The target is a NucA/NucB deoxyribonuclease domain-containing protein from Pseudomonadota, and the sequence here may be just one domain of it. Its binding site is a short stretch of helix and the neighbouring loops. Every structure and binding effect below comes from a model, and none is an experimental finding.

Target sequence: MSKAEDQAKARDEAGTDTCTTGNCPCHGVAVISKSRYPESAQHILDAQAAGQPSILTIDRPNAPLRRAAATGRFPREPGMQPDEYPPAMFLEGGAGASVRNITAGDNMGAGASMGNQLRKYRDGCKATIIVGP

The starting design, an 86-residue minibinder: DDDDDDEGFSPLEKKLIRALKKAMREFLKNPDDPKALLKAARKAKKMIPLASFSRVAIRATNKVAGDDEKESELIQKVVVEVLKEP

Backbone model:
């Protein structure tokens, strides 16, 4: 059995347990539903295909700065919100992120879904972002 | 407070990180008066591209506030307003 499969399982189970020993890196997975959040999910697919990373590093305290850098001057449209990939809660987000307007409901729902799935992981942990059904 | 291990920053960016850290520390001593931090952040923003400024500001914030959520929030409220300016 491959080492990568073993490490993936360990990371998923560590996501239900905190990684508290020394500088042990933790690694979560967030699955964004294409059927529930089609616009957010499509943006993730497009951004990843264009070269944005799928393995990200959680850094919640600086999300406001990164969001402002990515979208602070981005045009607003009624009923829409600027969606970022990588999202502002990750080190890889910010001024270099992919940005597009999507419907507000899709954006807020996907953001809440991702945040909830990753809530157990502390800042500094890795997260793999996957589009699923 | 040695951050030379950040090889992703230019000499100018390193100077700006140091200047911002100083302004952030002074701001935290009297958070009701953001004027010095606003001035330092606006100057830094004009001197480098926006993407570089955001990286510089984040680095300085992390160095000053560390894990202190209250200090980080205070600093970020000021810097976010600078990032939103034209």
């Amino acid at each position: 059995m491959s080492k990568a499969e073993d490490q993936a399982k360990a990371r998923d189970e560590a996501g239900t347990d905190t990684c508290t020993t020394g500088n042990c890196p933790c690694h979560g997975v967030a699955v964004i539903s294409k059927s529930r959040y089609p616009e957010s999910a499509q943006h993730i697919l497009d951004a990843q295909a264009a070269g944005q990373p799928s393995i990200l590093t959680i850094d919640r305290p600086n999300a406001p700065l990164r969001r402002a850098a990515a979208t602070g001057r981005f045009p607003r449209e009624p009923g829409m919100q600027p969606d970022e990939y990588p999202p502002a809660m990750f080190l890889e987000g910010g001024a270099g992120a992919s940005v597009r307007n999507i419907t507000a409901g899709d954006n807020m729902g996907a953001g809440a879904s991702m945040g909830n799935q990753l809530r157990k992981y502390r800042d500094g942990c890795k997260a793999t972002i996957i589009v699923g059904p | 407070d040695d951050d030379d291990d950040d090889e992703g920053f230019s000499p100018l960016e390193k100077k700006l990180i140091r200047a911002l850290k100083k302004a952030m520390r002074e701001f935290l001593k009297n958070p009701d008066d953001p004027k010095a931090l606003l001035k330092a952040a606006r100057k830094a923003k004009k001197m480098i591209p926006l993407a570089s400024f955001s990286r510089v500001a984040i680095r300085a914030t992390n160095k000053v506030a560390g894990d202190d959520e209250k200090e980080s929030e205070l600093i970020q409220k000021v810097v976010v307003e600078v990032l939103k300016e034209p």

The target's helix presents P64, L65, R66, A68 and A69, with P61 and N62 in the loop just before it. From the binder's third helix, I58 rests against this surface and the binder's own N62 hydrogen-bonds to the target's N62. The fourth helix contributes Q76, V79, V80 and L83. Each step mutates the incumbent, meaning the best design so far.

The first step is L83M, in the binder's fourth helix, where leucine lies against the target's L65, A68 and A69. For binding to the target, the mutation is predicted to be neutral, and the starting design stays. The variant has no reliable pose, so we can only infer that another flexible, hydrophobic side chain of similar size is tolerable.

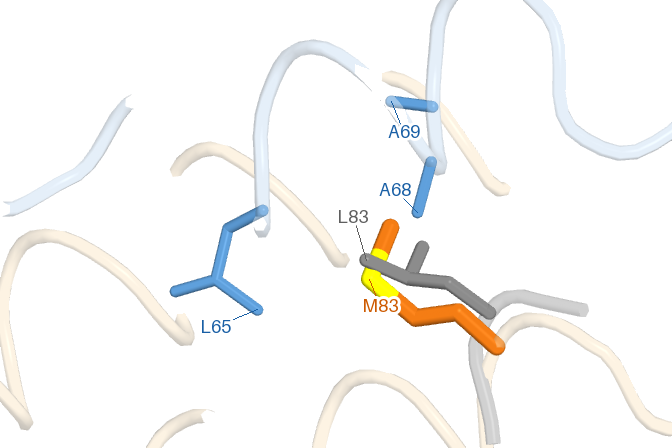
L83M beside the target's L65, A68 and A69, with the old side chain in gray, the new one in orange and target residues in blue. Dashes in these pictures mark polar contacts in a single prediction; the text goes by what most predictions agree on, which may be fewer bonds.

I58V shortens a third-helix isoleucine that touches the target's N62, L65 and R66. The model suggests this may render the binder less potent than the incumbent. It cannot place the variant with confidence, but valine has one carbon fewer and may leave the packing incomplete.

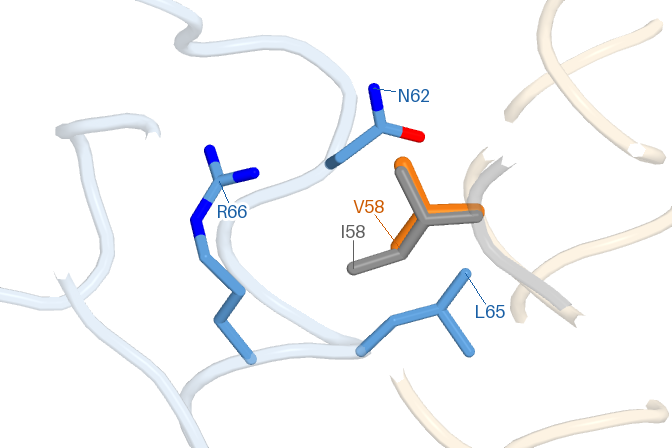
I58V laid onto the incumbent's pose, with the target's N62, L65 and R66.

S72Y puts an aromatic ring on the fourth helix, in place of a serine with no consistent target contact. The variant probably binds worse, according to the prediction. Its pose is uncertain, though a broad, rigid ring could be hard to accommodate beside the target's loop.

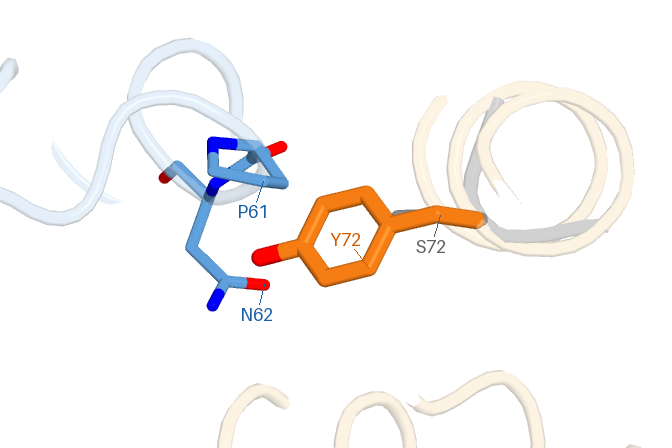
S72Y laid onto the incumbent's pose, near the target's P61 and N62.

S54A removes the hydroxyl from a third-helix serine that only grazes the target's A69 and A95. In the model, it appears to impair binding. No dependable pose emerges, and the serine's faint contacts do not explain the loss.

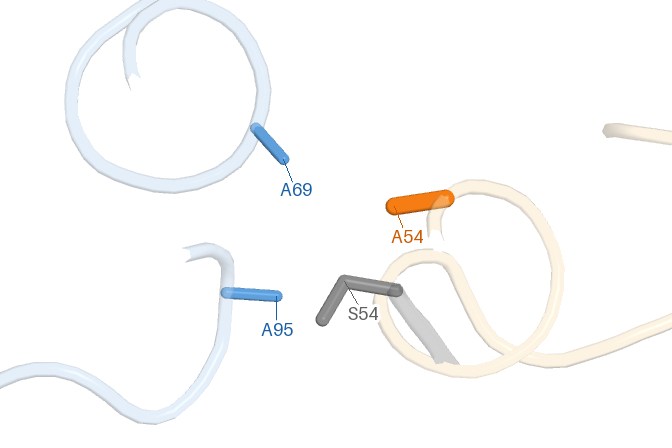
S54A with the target's A69 and A95.

I58T returns to the isoleucine lying against the target's N62, L65 and R66. The result is a predicted loss of affinity, again without a trustworthy pose. Threonine keeps the branched shape but is shorter and more polar, which likely makes it a poor partner for the target's leucine.

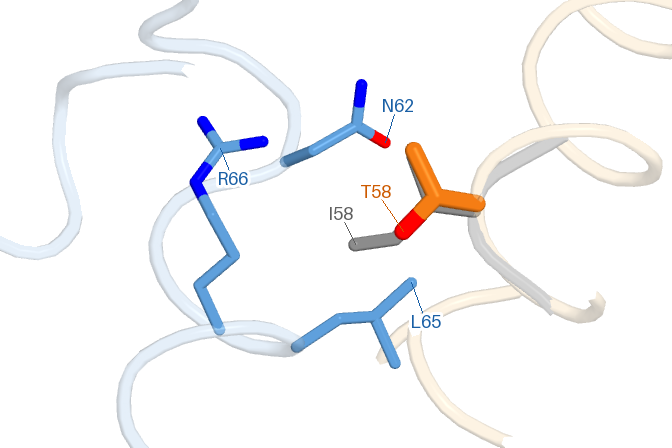
I58T laid onto the incumbent's pose, with the target's N62, L65 and R66.

E85L replaces a glutamate in the binder's C-terminal loop that just brushes the target's R73. Its computed effect on binding is neutral, and it is not kept. Leucine brushes R73 just as lightly, suggesting that this position is peripheral. Elsewhere, the binder's Q76 gains a hydrogen bond to the backbone of the target's L65, with no evident benefit.

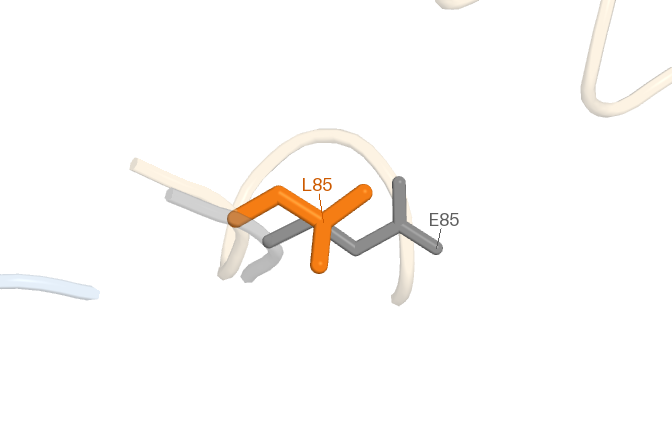
E85L, with no target residue close enough to be drawn.

S54L gives a larger, hydrophobic side chain to the serine position that skims the target's A69 and A95. The prediction is that it may make the binder far more potent, and the variant becomes the incumbent. L54 settles against the target's L65, R66, A69 and G94. Leucine probably fills space that neither serine nor alanine can reach, burying nonpolar surface between the target's helix and a neighbouring loop.

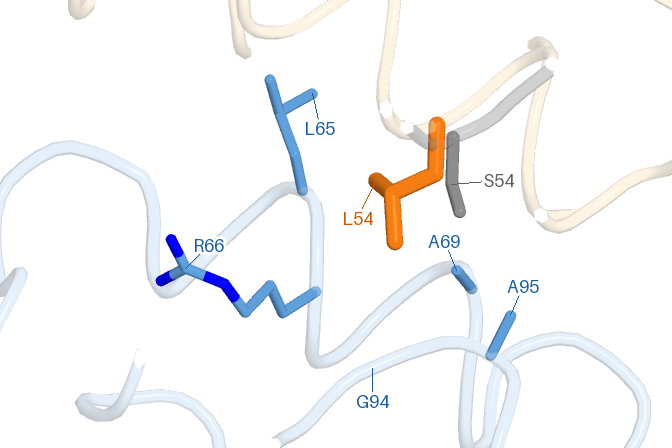
S54L among the target's L65, R66, A69, G94 and A95.

With L54 in place, Q76Y changes a fourth-helix glutamine that hydrogen-bonds to the backbone of the target's P61 and leans on P64 and L65. The variant is expected to bind much worse. The model finds no convincing pose, but tyrosine is unlikely to reproduce the amide's bond in the same space.

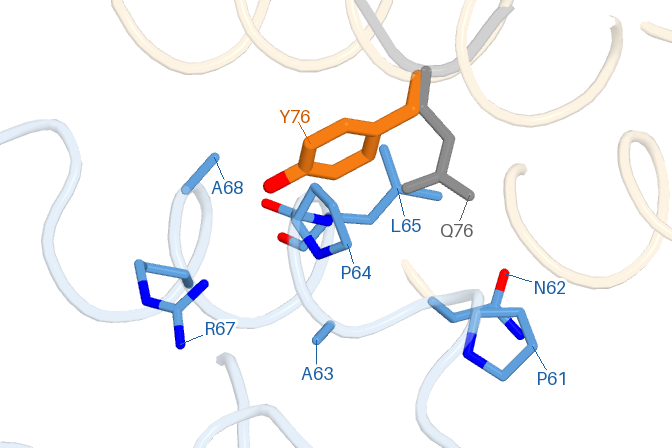
Q76Y laid onto the incumbent's pose, alongside target residues P61 through A68.

L83F swaps in a ring for the leucine that covers the target's L65, A68 and A69. It appears to impair predicted binding severely. The pose is unresolved, but since methionine is tolerated in the starting design, phenylalanine's bulk and rigidity are plausible causes.

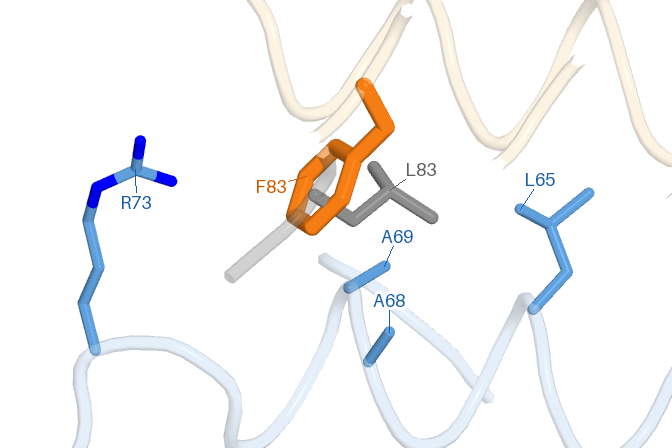
L83F with the target's L65, A68, A69 and R73.

I58V comes up again, now in the L54 background, where the isoleucine touches the target's N62 and L65. This time the predicted affinity loss is large. Valine still reaches N62 but loses L65, supporting the idea that isoleucine's extra carbon completes the packing.

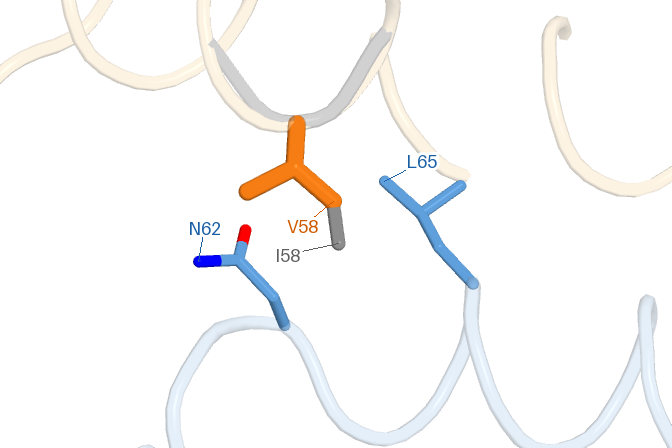
I58V with the target's N62 and L65, the incumbent laid onto the variant's pose.

L83Y tries a hydroxyl-bearing ring where leucine meets the target's L65, A68 and A69. For binding, it is computed to be strongly detrimental. The variant cannot be positioned reliably, but the result echoes phenylalanine and suggests that an aromatic ring fits this spot poorly.

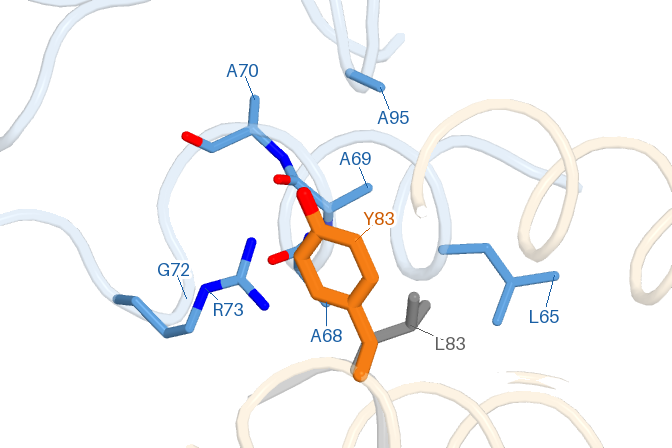
L83Y laid onto the incumbent's pose, with nearby target residues including L65, A68, A69 and R73.

L83D replaces the same leucine, on the same three target residues, with a short acidic side chain. By the model's estimate, it may leave the binder far less potent than the incumbent. There is no firm pose to inspect. Aspartate would likely give up hydrophobic contact while pressing a charge against side chains that cannot compensate for it.

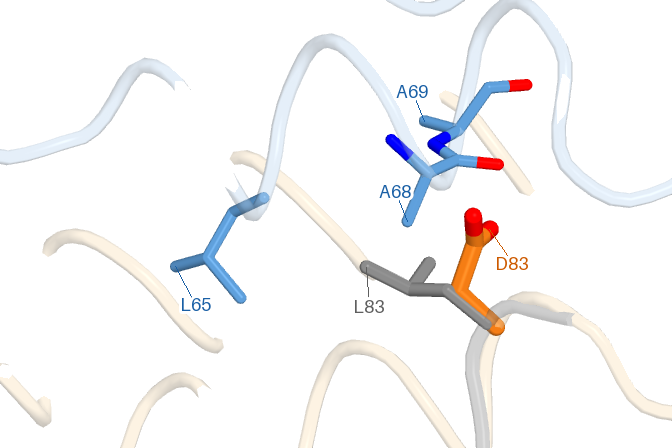
L83D laid onto the incumbent's pose, with the target's L65, A68 and A69.

Q76E turns an amide into a carboxylate, at the glutamine that bonds to the target's P61 backbone and touches P64 and L65. The modelled variant probably binds much worse. E76 retains only the contact with L65. Proline's backbone offers a carbonyl oxygen, which needs a hydrogen-bond donor, and charged glutamate has none. Together with tyrosine, this suggests that the position needs both a donor and the right geometry.

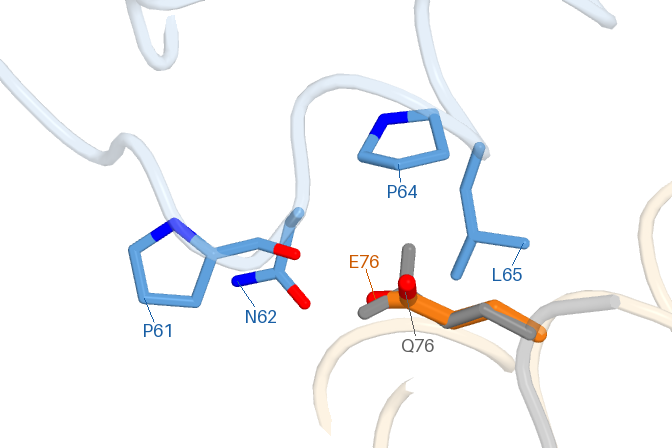
Q76E with the target's P61, N62, P64 and L65.

I58M substitutes a longer, unbranched chain for the isoleucine on the target's N62 and L65. It appears to weaken computed binding sharply. Methionine touches N62 and R66 but, like valine, misses L65. Hydrophobicity alone seems insufficient here, with isoleucine's shape placing carbon where it is needed.

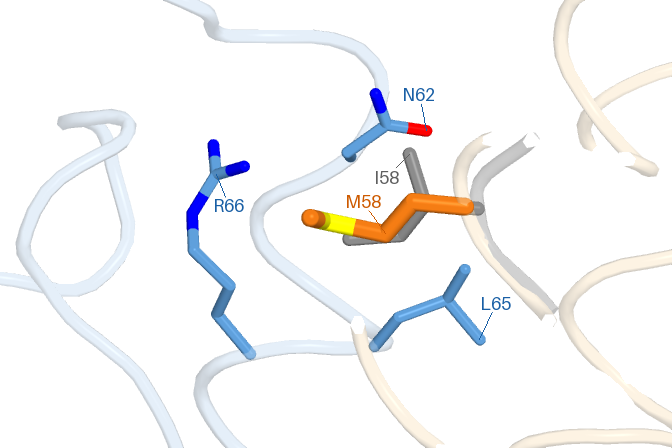
I58M with the target's N62, L65 and R66.

E73K reverses the charge of a fourth-helix glutamate that has no lasting contact with the target. The outcome is a predicted gain in affinity, and K73 joins L54 in the incumbent. Lysine makes no lasting contact either, so direct interactions do not explain the gain. A shift in charge balance within this acidic stretch of the binder is one possibility.

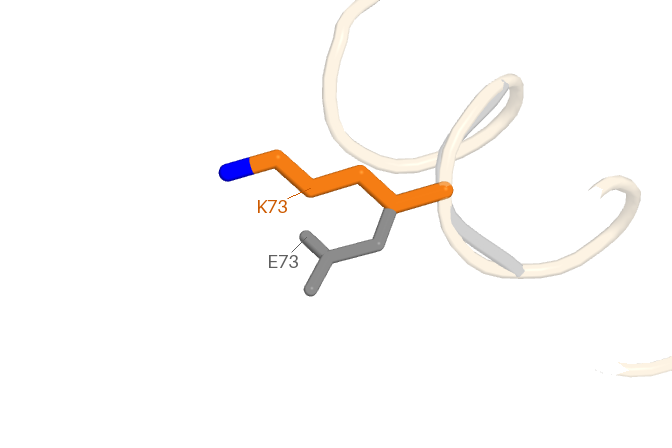
E73K, with the incumbent laid onto the variant's pose and no target residue near enough to draw.

T61V exchanges a hydroxyl for a methyl on a third-helix threonine that lightly touches the target's L65. For predicted binding it is neutral, so threonine stays. Valine grazes the target's N62 as well as L65, probably too weakly for the added hydrophobicity to matter.

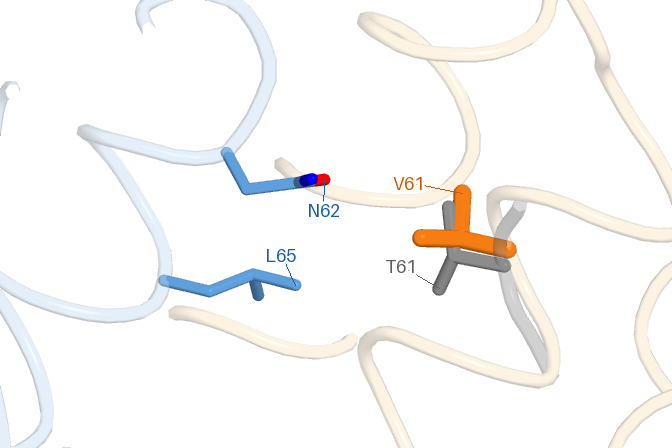
T61V with the target's N62 and L65.

S72R places a long, positively charged side chain where serine still makes no regular target contact. The model indicates that it may make the binder more potent, and it is kept. R72 lies against the target's P61 and hydrogen-bonds to the target's N62. Arginine's flexible stem and terminal donors plausibly suit this loop better than the ring tried earlier, although tyrosine was tested in the starting background.

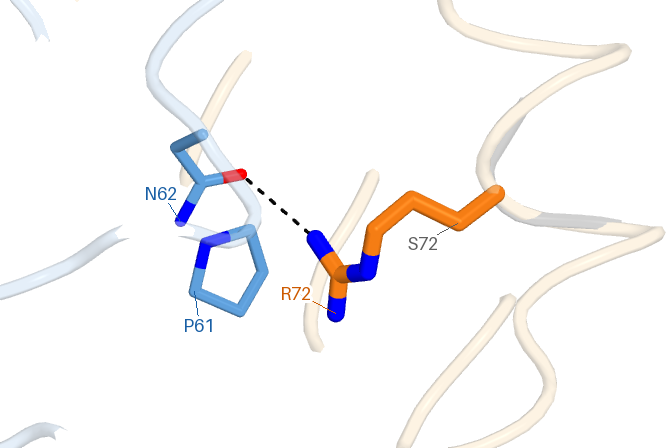
S72R with the target's P61 and N62.

The best design overall is S54L/S72R/E73K. It is predicted to bind far better than the starting design, and its interface is modelled with confidence.

Final sequence: DDDDDDEGFSPLEKKLIRALKKAMREFLKNPDDPKALLKAARKAKKMIPLASFLRVAIRATNKVAGDDEKERKLIQKVVVEVLKEP

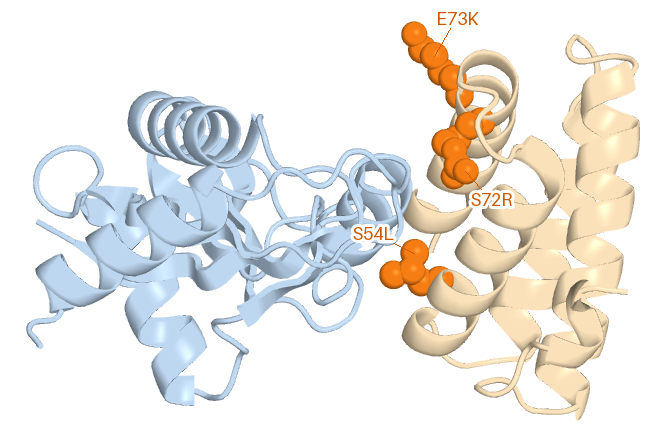
The final complex, with the target in pale blue, the binder in pale orange and the side chains that differ from the start as orange spheres.

For this target, the predictions favor a closely fitted aliphatic surface around its L65. On the binder, that means leucine at 54 to reach toward the target's A69 and G94, isoleucine at 58, and leucine at 83, where methionine may also serve. The binder's V79 and V80 complete this patch, while L50 and K84 touch the target's A95 and G72 at the edges, though none of these four is tested by mutation.

At the target's P61 and N62, the predictions favor well-placed hydrogen bonds: glutamine at binder position 76 for the P61 backbone and arginine at 72 for N62, alongside the binder's own untested N62. Lysine is preferred to glutamate at 73 for unclear reasons, and the mutations tried at 61 and 85 make little difference. The choices to avoid, by these predictions, are small side chains at 54, shorter or unbranched ones at 58, aromatic rings at 72, 76 and 83, and negative charge at 76 or 83.